The binder covered a mixed patch on a DUF6968 domain-containing protein from Hyphomicrobiales: a strand bearing two phenylalanines and a histidine, the polar face of a helix, and loops offering both charged and hydrophobic groups. Nothing was tested at the bench, so every structure and outcome here is a computed prediction.

Target sequence: MDQPFVSRTFVVGEQEVVCQFQRPVPRDHDYRCDCQIAFPSRKRAFHGFGIDEVQALLHAMQNAHADILVSDEYQNQGLMWLDMRELGLPLAGGLSTEDFLKSLRNSR

Starting minibinder, 72 residues: SLREVFKETEAKGGVTRDEAIKLLEKIGALESKKLFEEAFDKRLKIIGAKDKVNVEDYAIVYNMYREKLENQ

Structure prediction before any mutation:
Amino acid sequence: MDQPFVSRTFVVGEQEVVCQFQRPVPRDHDYRCDCQIAFPSRKRAFHGFGIDEVQALLHAMQNAHADILVSDEYQNQGLMWLDMRELGLPLAGGLSTEDFLKSLRNSR
Amino acid sequence: SLREVFKETEAKGGVTRDEAIKLLEKIGALESKKLFEEAFDKRLKIIGAKDKVNVEDYAIVYNMYREKLENQ
């Protein structure tokens, strides 16, 4: 793993889930921010895209947050940040974690 | 550049799906019309809008579209 630009570590039981973001880079039409989430038994990789470095990072954080919230580790195993179920990351459109989770339950 | 797309969206007070597509085509950033339309229509449904998105929602649509494109 390349050294990340920024990261956050979550805890599930005795295990860690590490979310790492790379420094956003310019592309032909936008900026791209790469993200990796290291769950206990798998790694997830995705991106955020935006008009500049800030928006790309913001979108990557939103995508990472949503991916963690839908995960088995969060839903069924008690994943937390600093002993909180609120993970301190943004969601698209300023949606609250509570509203996101309510929407997820209603779509099942 | 994507900045030009967002400036024009802000000036218009929002864009429809067809207007959003034309803007991306103008700068050469539209690789899949189908994936973009899917993202746009999904966002319309989520926000309860009839046919237009503002610049903030266009940026969200674009991000959804680009991630889908990267995962093809």
């Amino acid at each position: 793993m390349d050294q990340p630009f920024v990261s956050r570590t979550f805890v599930v039981g005795e295990q860690e889930v590490v979310c790492q973001f790379q420094r956003p880079v310019p592309r032909d039409h936008d900026y791209r921010c790469d993200c990796q989430i290291a769950f206990p038994s798998r790694k997830r990789a995705f991106h955020g895209f935006g008009i500049d470095e800030v928006q790309a990072l913001l979108h990557a954080m939103q995508n990472a947050h949503a991916d963690i919230l839908v995960s088995d580790e969060y839903q069924n195993q008690g994943l937390m940040w600093l002993d909180m179920r609120e993970l301190g990351l943004p969601l698209a459109g300023g949606l609250s974690t509570e509203d996101f989770l309510k929407s997820l339950r209603n779509s099942r | 550049s994507l900045r030009e797309v967002f400036k024009e969206t802000e000036a218009k007070g929002g864009v429809t799906r067809d207007e959003a597509i034309k803007l991306l085509e103008k700068i050469g950033a539209l690789e899949s019309k189908k994936l973009f339309e899917e993202a746009f229509d999904k966002r319309l449904k989520i926000i309860g809008a009839k046919d237009k998105v503002n610049v903030e929602d266009y940026a969200i649509v674009y991000n959804m579209y680009r991630e889908k494109l990267e995962n093809q």

The binder's fourth helix lay against the target strand from Phe46 to Phe49. Each mutant was made from the template, meaning the best design up to that point.

## Mutant 1: R66M and E67D

In binder helix 4, Arg66 formed a salt bridge with target Asp30 and leaned on Phe49. Binder Glu67 touched target Phe46 and hydrogen-bonded to the backbone and side chain of His47. The R66M/E67D mutant was dropped, with weaker predicted binding. It could not be placed reliably on the target, perhaps because methionine lacks the charge and aspartate has less reach.

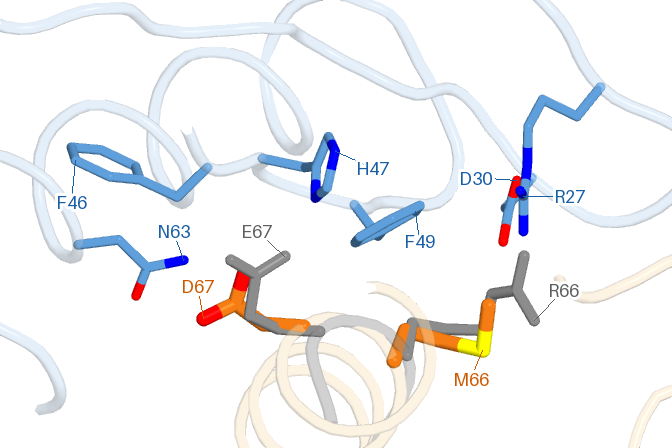
R66M and E67D, with old side chains gray and new ones orange, near target residues in blue, including Asp30, His47 and Phe49. The close-ups each come from a single predicted structure, whose polar contacts are dashed; the text follows the consensus of the predictions, so the two can differ.

## Mutant 2: N63W and R66Y

These mutations replaced binder Asn63, which hydrogen-bonded to the backbone of target Phe49 and rested against His59, and binder Arg66, the partner of target Asp30. The complex was predicted to be far less tight than the template's. No dependable binding mode emerged. Two large rings may have crowded the strand while removing polar links.

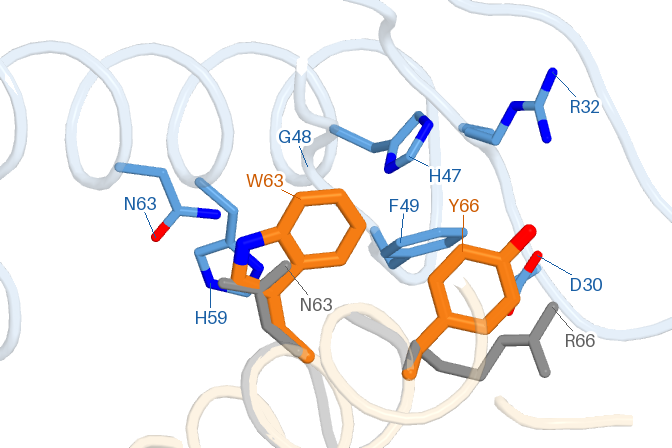
N63W and R66Y laid onto the earlier design's pose, near target Asp30, Phe49 and His59.

## Mutant 3: R3K and R66K

Binder Arg3, in helix 1, lay against target Ile51, while binder Arg66 met target Asp30 and Phe49. Applied to the template, R3K and R66K favored predicted binding, and both were carried forward. The lysines kept the same contacts, including the salt bridge, so the contacts did not explain the gain.

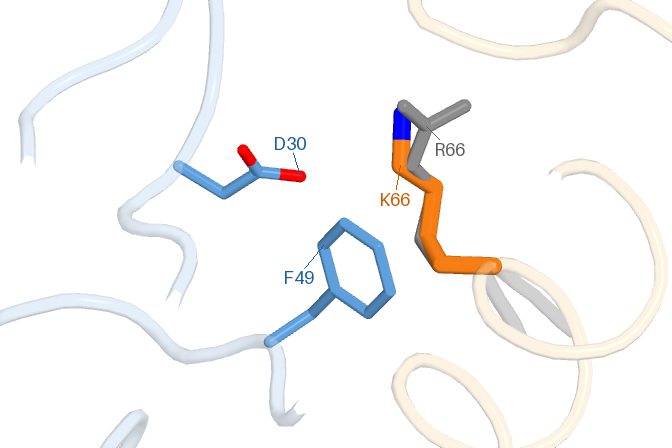
R66K beside target Asp30 and Phe49.

## Mutant 4: R43W and M64N

R43W changed a residue in binder helix 3 that only grazed target Ala92 and Gly93, and M64N one in helix 4 with no lasting contact. Predicted binding improved, and this became the template. Trp43 settled against target Ala92 and Gly93, while Asn64 brushed the target's Asn63. A flat indole can cover a loop of small residues, a plausible source of the gain, though neither mutation was tried alone.

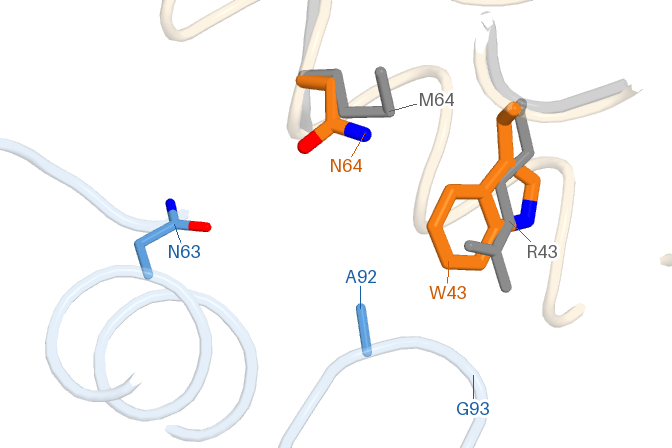
R43W and M64N with target Asn63, Ala92 and Gly93.

## Mutant 5: Y62I and N63Y

Binder Tyr62 lay against target Asp30 and hydrogen-bonded to it, while its neighbor Asn63 held the backbone of target Phe49. The Y62I/N63Y mutant was discarded, with far worse predicted binding. Its position on the target was uncertain. Isoleucine has no hydroxyl to offer, and tyrosine was probably too long to stand in for asparagine.

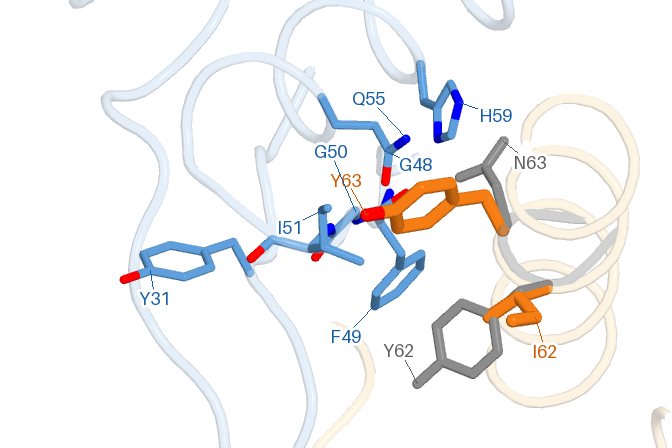
Y62I and N63Y laid onto the earlier design's pose, near target Tyr31, Phe49 and His59.

## Mutant 6: A59I and E67F

In binder helix 4, Ala59 skimmed target Gln55 and His59, and Glu67 hydrogen-bonded to target His47. With A59I and E67F, the modelled complex was much weaker than the template's. No reliable pose was found. Phenylalanine cannot make glutamate's hydrogen bonds, and isoleucine may have been too bulky beside the target helix.

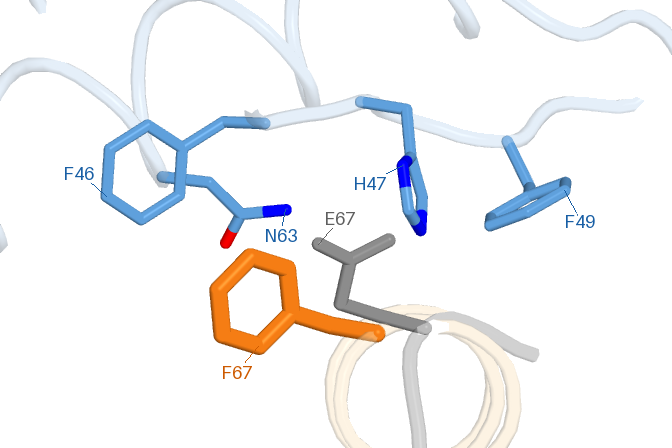
E67F near target Phe46, His47, Phe49 and Asn63.

## Mutant 7: N63Y and K66V

Binder Asn63 and Lys66 both met target Phe49, and the lysine also paired with target Asp30. On the template, N63Y and K66V strongly disfavored predicted binding. The mutant had no convincing placement, possibly because it gave up a backbone hydrogen bond and a salt bridge at once.

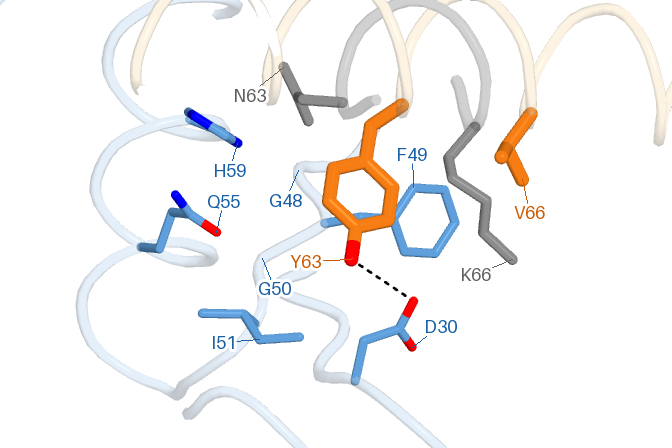
N63Y and K66V near target Asp30, Phe49 and His59.

## Mutant 8: E67I and E70Q

Two glutamates in binder helix 4 were changed: Glu67, bonded to target His47, and Glu70, which formed a salt bridge with target Arg32 and lay across His47 and Phe49. The result was a large decline in predicted binding. Ile67 touched target Phe49 and Gln70 still covered both rings, but the hydrogen bonds and salt bridge were gone. Packing alone apparently could not replace them.

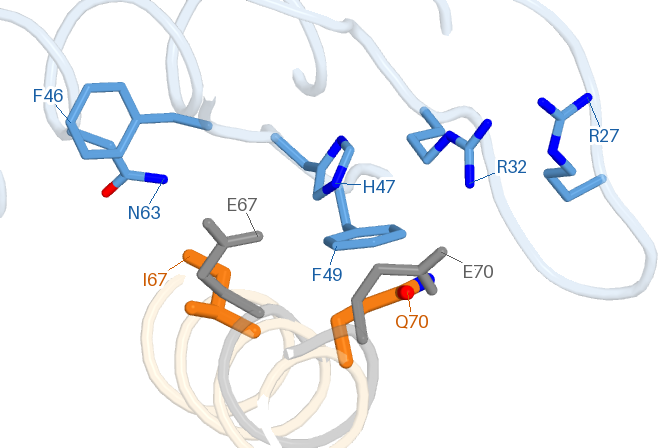
E67I and E70Q near target Arg32, His47 and Phe49.

## Mutant 9: I27Q and N63L

Ile27, in binder helix 2, made glancing contact with target His29, while binder Asn63 met target Phe49 and His59. The I27Q/N63L mutant was rejected, as it was predicted to bind far worse. Its pose was unresolved. Leucine is close to asparagine in size, which suggests that the missing amide mattered, although I27Q may have contributed.

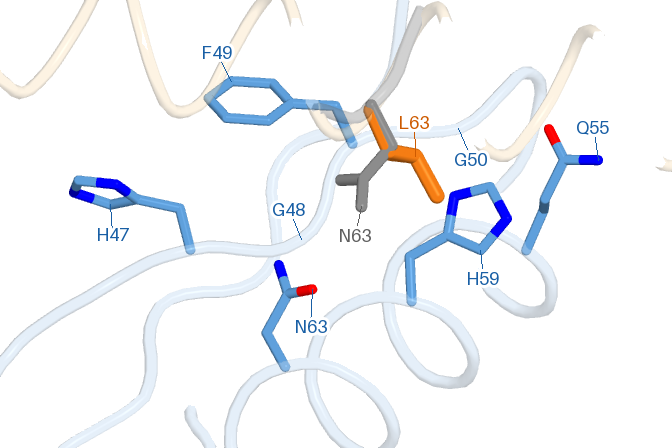
N63L laid onto the earlier design's pose, near target Gly48, Phe49 and His59.

## Mutant 10: W43R and I60V

Binder Trp43 covered target Ala92 and Gly93, and binder Ile60 also pressed on that alanine. With W43R and I60V, the complex was predicted to hold less tightly. Arg43 only grazed the loop, and Val60 lightly touched target His59 and Ala92. Looser hydrophobic packing was the likely cost.

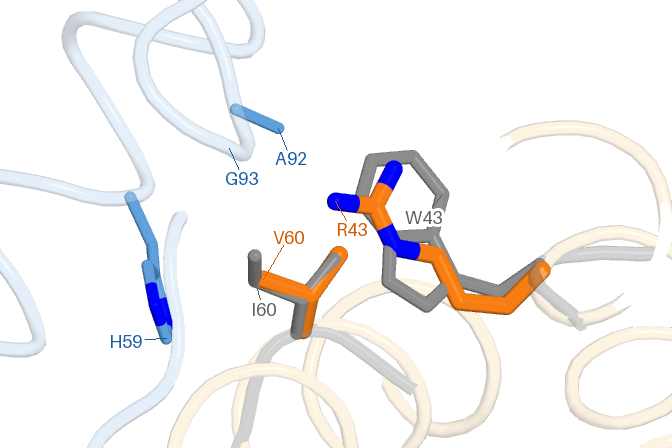
W43R and I60V with target His59, Ala92 and Gly93.

## Mutant 11: Y62H and N64R

Binder Tyr62 both hydrogen-bonded to and rested on target Asp30, and binder Asn64 brushed target Asn63. Introducing Y62H and N64R disfavored computed binding. His62 kept the hydrogen bond without the packing, and Arg64 found no stable partner. Elsewhere, binder Phe6 gained contact with target Gln55, but binder Gly28 lost its backbone hydrogen bond to target His29. The grip on that loop seemed to have slackened.

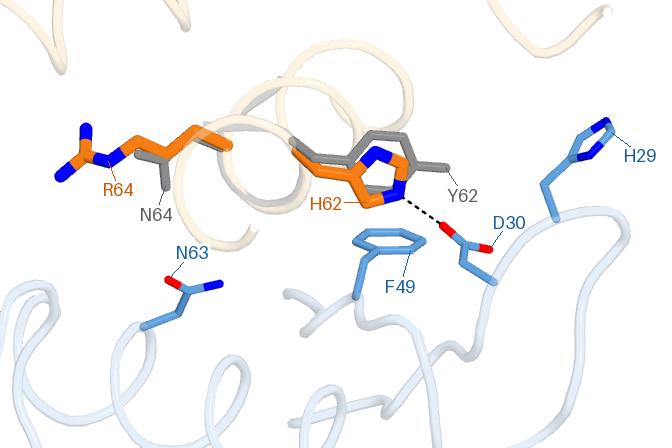
Y62H and N64R near target His29, Asp30, Phe49 and Asn63.

## Mutant 12: K3Y, I60V, K66N and E67D

In this template, binder Lys3 only skimmed target Ile51, while binder Ile60, Lys66 and Glu67 engaged target Ala92, Asp30 and His47, respectively. Mutating all four brought a decline in predicted binding. Tyr3 lay against target Ile51, and Val60 still met Ala92. Asn66 stayed on target Phe49 but traded the salt bridge for a hydrogen bond to target Arg27. Asp67 kept the hydrogen bonds but lost its packing against target Phe46 and His47. Those losses probably outweighed the added contact.

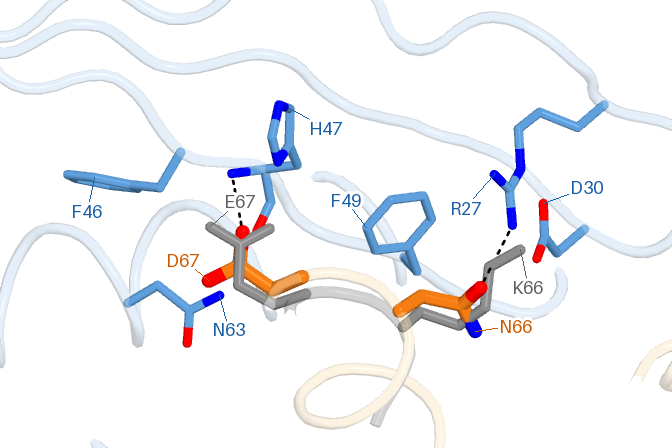
K66N and E67D near target Arg27, Asp30, His47 and Phe49.

## Mutant 13: L2K and N63E

Leu2, in binder helix 1, rested on target His29 and Asp30, and binder Asn63 bonded to the target strand. The L2K/N63E mutant was set aside, with much poorer predicted binding. No trustworthy pose resulted. Glutamate cannot donate a hydrogen bond as asparagine can, and burying either new charge may have been costly.

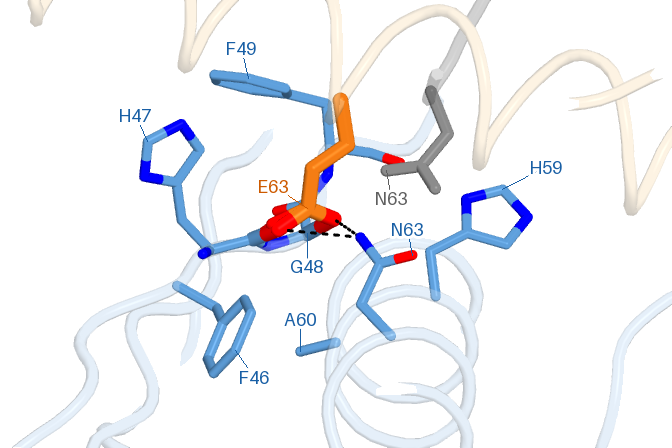
N63E near target His47, Gly48, Phe49 and His59.

## Mutant 14: E4D, E38K, A59G and K68M

Binder Glu4, Glu38 and Lys68, in helices 1, 3 and 4, had no persistent target contact, while Ala59 just reached target Gln55 and His59. The mutant complex was predicted to be tighter, and all four mutations entered the template. Gly59 kept the same faint contacts and the others made no steady ones, leaving the gain unexplained.

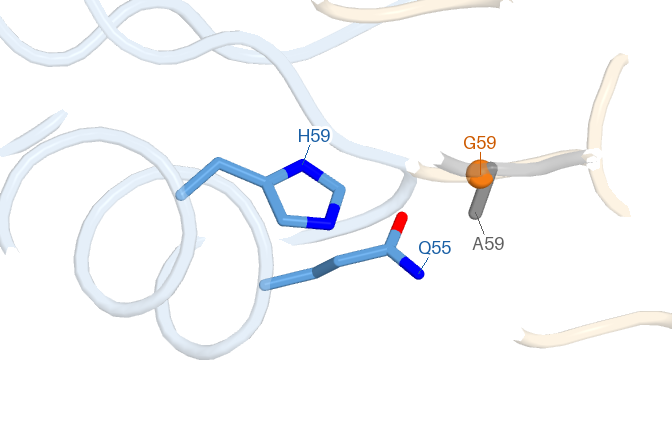
A59G beside target Gln55 and His59.

## Mutant 15: I21V and K42A

Ile21 and Lys42, in binder helices 2 and 3, had no regular partner on the target. Together, I21V and K42A were about neutral for predicted binding, and the template stayed unchanged. The new side chains also remained off the interface, consistent with that result.

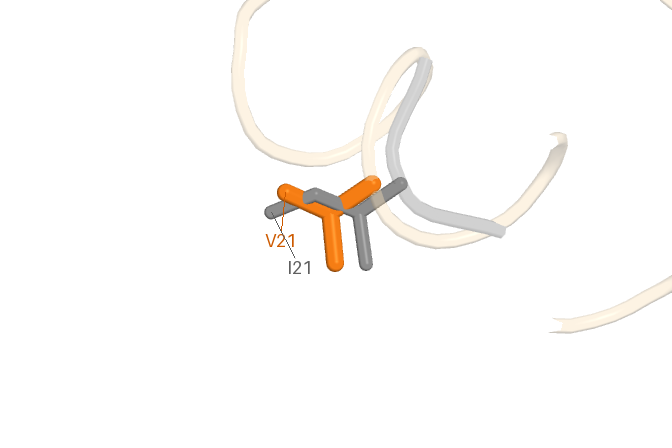
I21V, with no target residue close enough to draw.

## Mutant 16: I60Q, N63L, K66R and E70T

These mutations ran along binder helix 4, where Ile60, Asn63, Lys66 and Glu70 met target Ala92, Phe49, Asp30 and Arg32, respectively. Predicted binding fell sharply. The mutant could not be positioned with confidence. Arginine had made the salt bridge at position 66 in the starting design, so the other three mutations were the likelier causes of so large a loss.

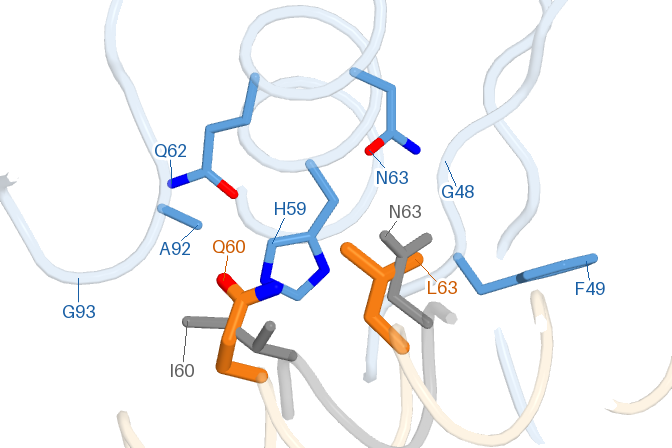
I60Q and N63L near target Phe49, His59 and Ala92.

## Mutant 17: T9V and K26E

Neither Thr9 in binder helix 1 nor Lys26 in helix 2 consistently touched the target. The T9V/K26E mutant was a keeper, predicted to bind better. The new residues made no steady contact either, but binder Leu2 regained packing against target His29 and Asp30, seen in an earlier template. A small shift of helix 1 might have been responsible.

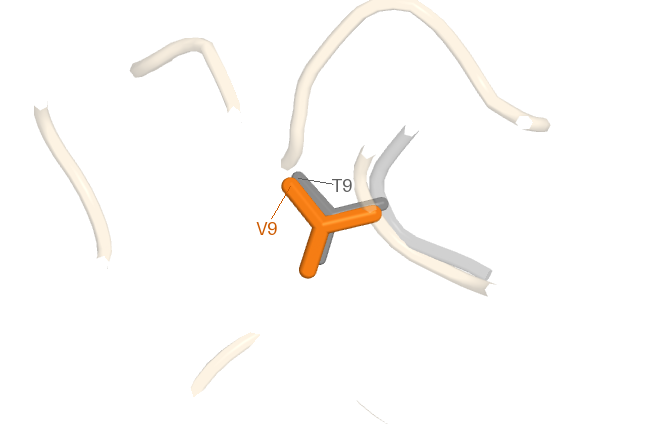
T9V, with no target residue near enough to show.

## What this target wants from a binder

Mutant 17 was the best design overall, with a confidently modelled interface and far better predicted binding than the start. It carried R3K, E4D, T9V, K26E, E38K, R43W, A59G, M64N, R66K and K68M.

Final sequence: SLKDVFKEVEAKGGVTRDEAIKLLEEIGALESKKLFEKAFDKWLKIIGAKDKVNVEDYGIVYNNYKEMLENQ

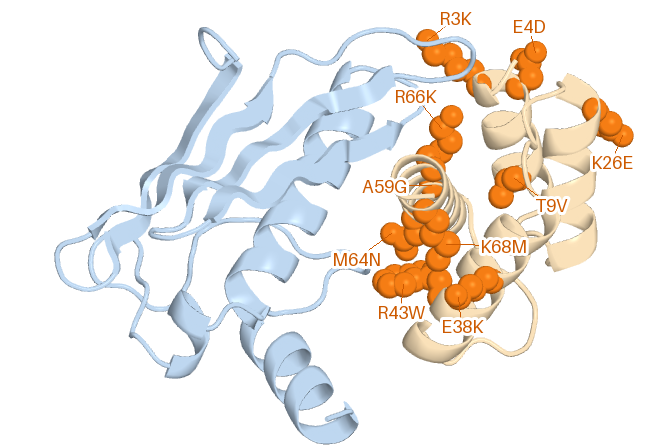
The final complex, with the target pale blue, the binder pale orange and side chains that differ from the start as orange spheres.

The predictions favored a polar face on binder helix 4. It offered a small amide at 63 to the backbone of target Phe49, a positive charge at 66 to target Asp30, and glutamates at 67 and 70 to target His47 and Arg32.

Around that face, they favored aromatic and hydrophobic side chains on the target's loops. Binder Trp43 and Ile60 covered target Ala92, binder Tyr62 and Leu2 met target Asp30, and binder Leu2, Lys3 and Phe6 gathered at target Ile51. The binder's Gly28–Ala29 loop held target His29.

Because mutations always came in groups, the role of each remains an inference. Still, the predictions argued against replacing binder Asn63, since every mutant that did so fared far worse. They also disfavored removing the charges at 66, 67 and 70, shortening Glu67, or thinning the packing on the loops. Every predicted gain left the polar links of helix 4 in place.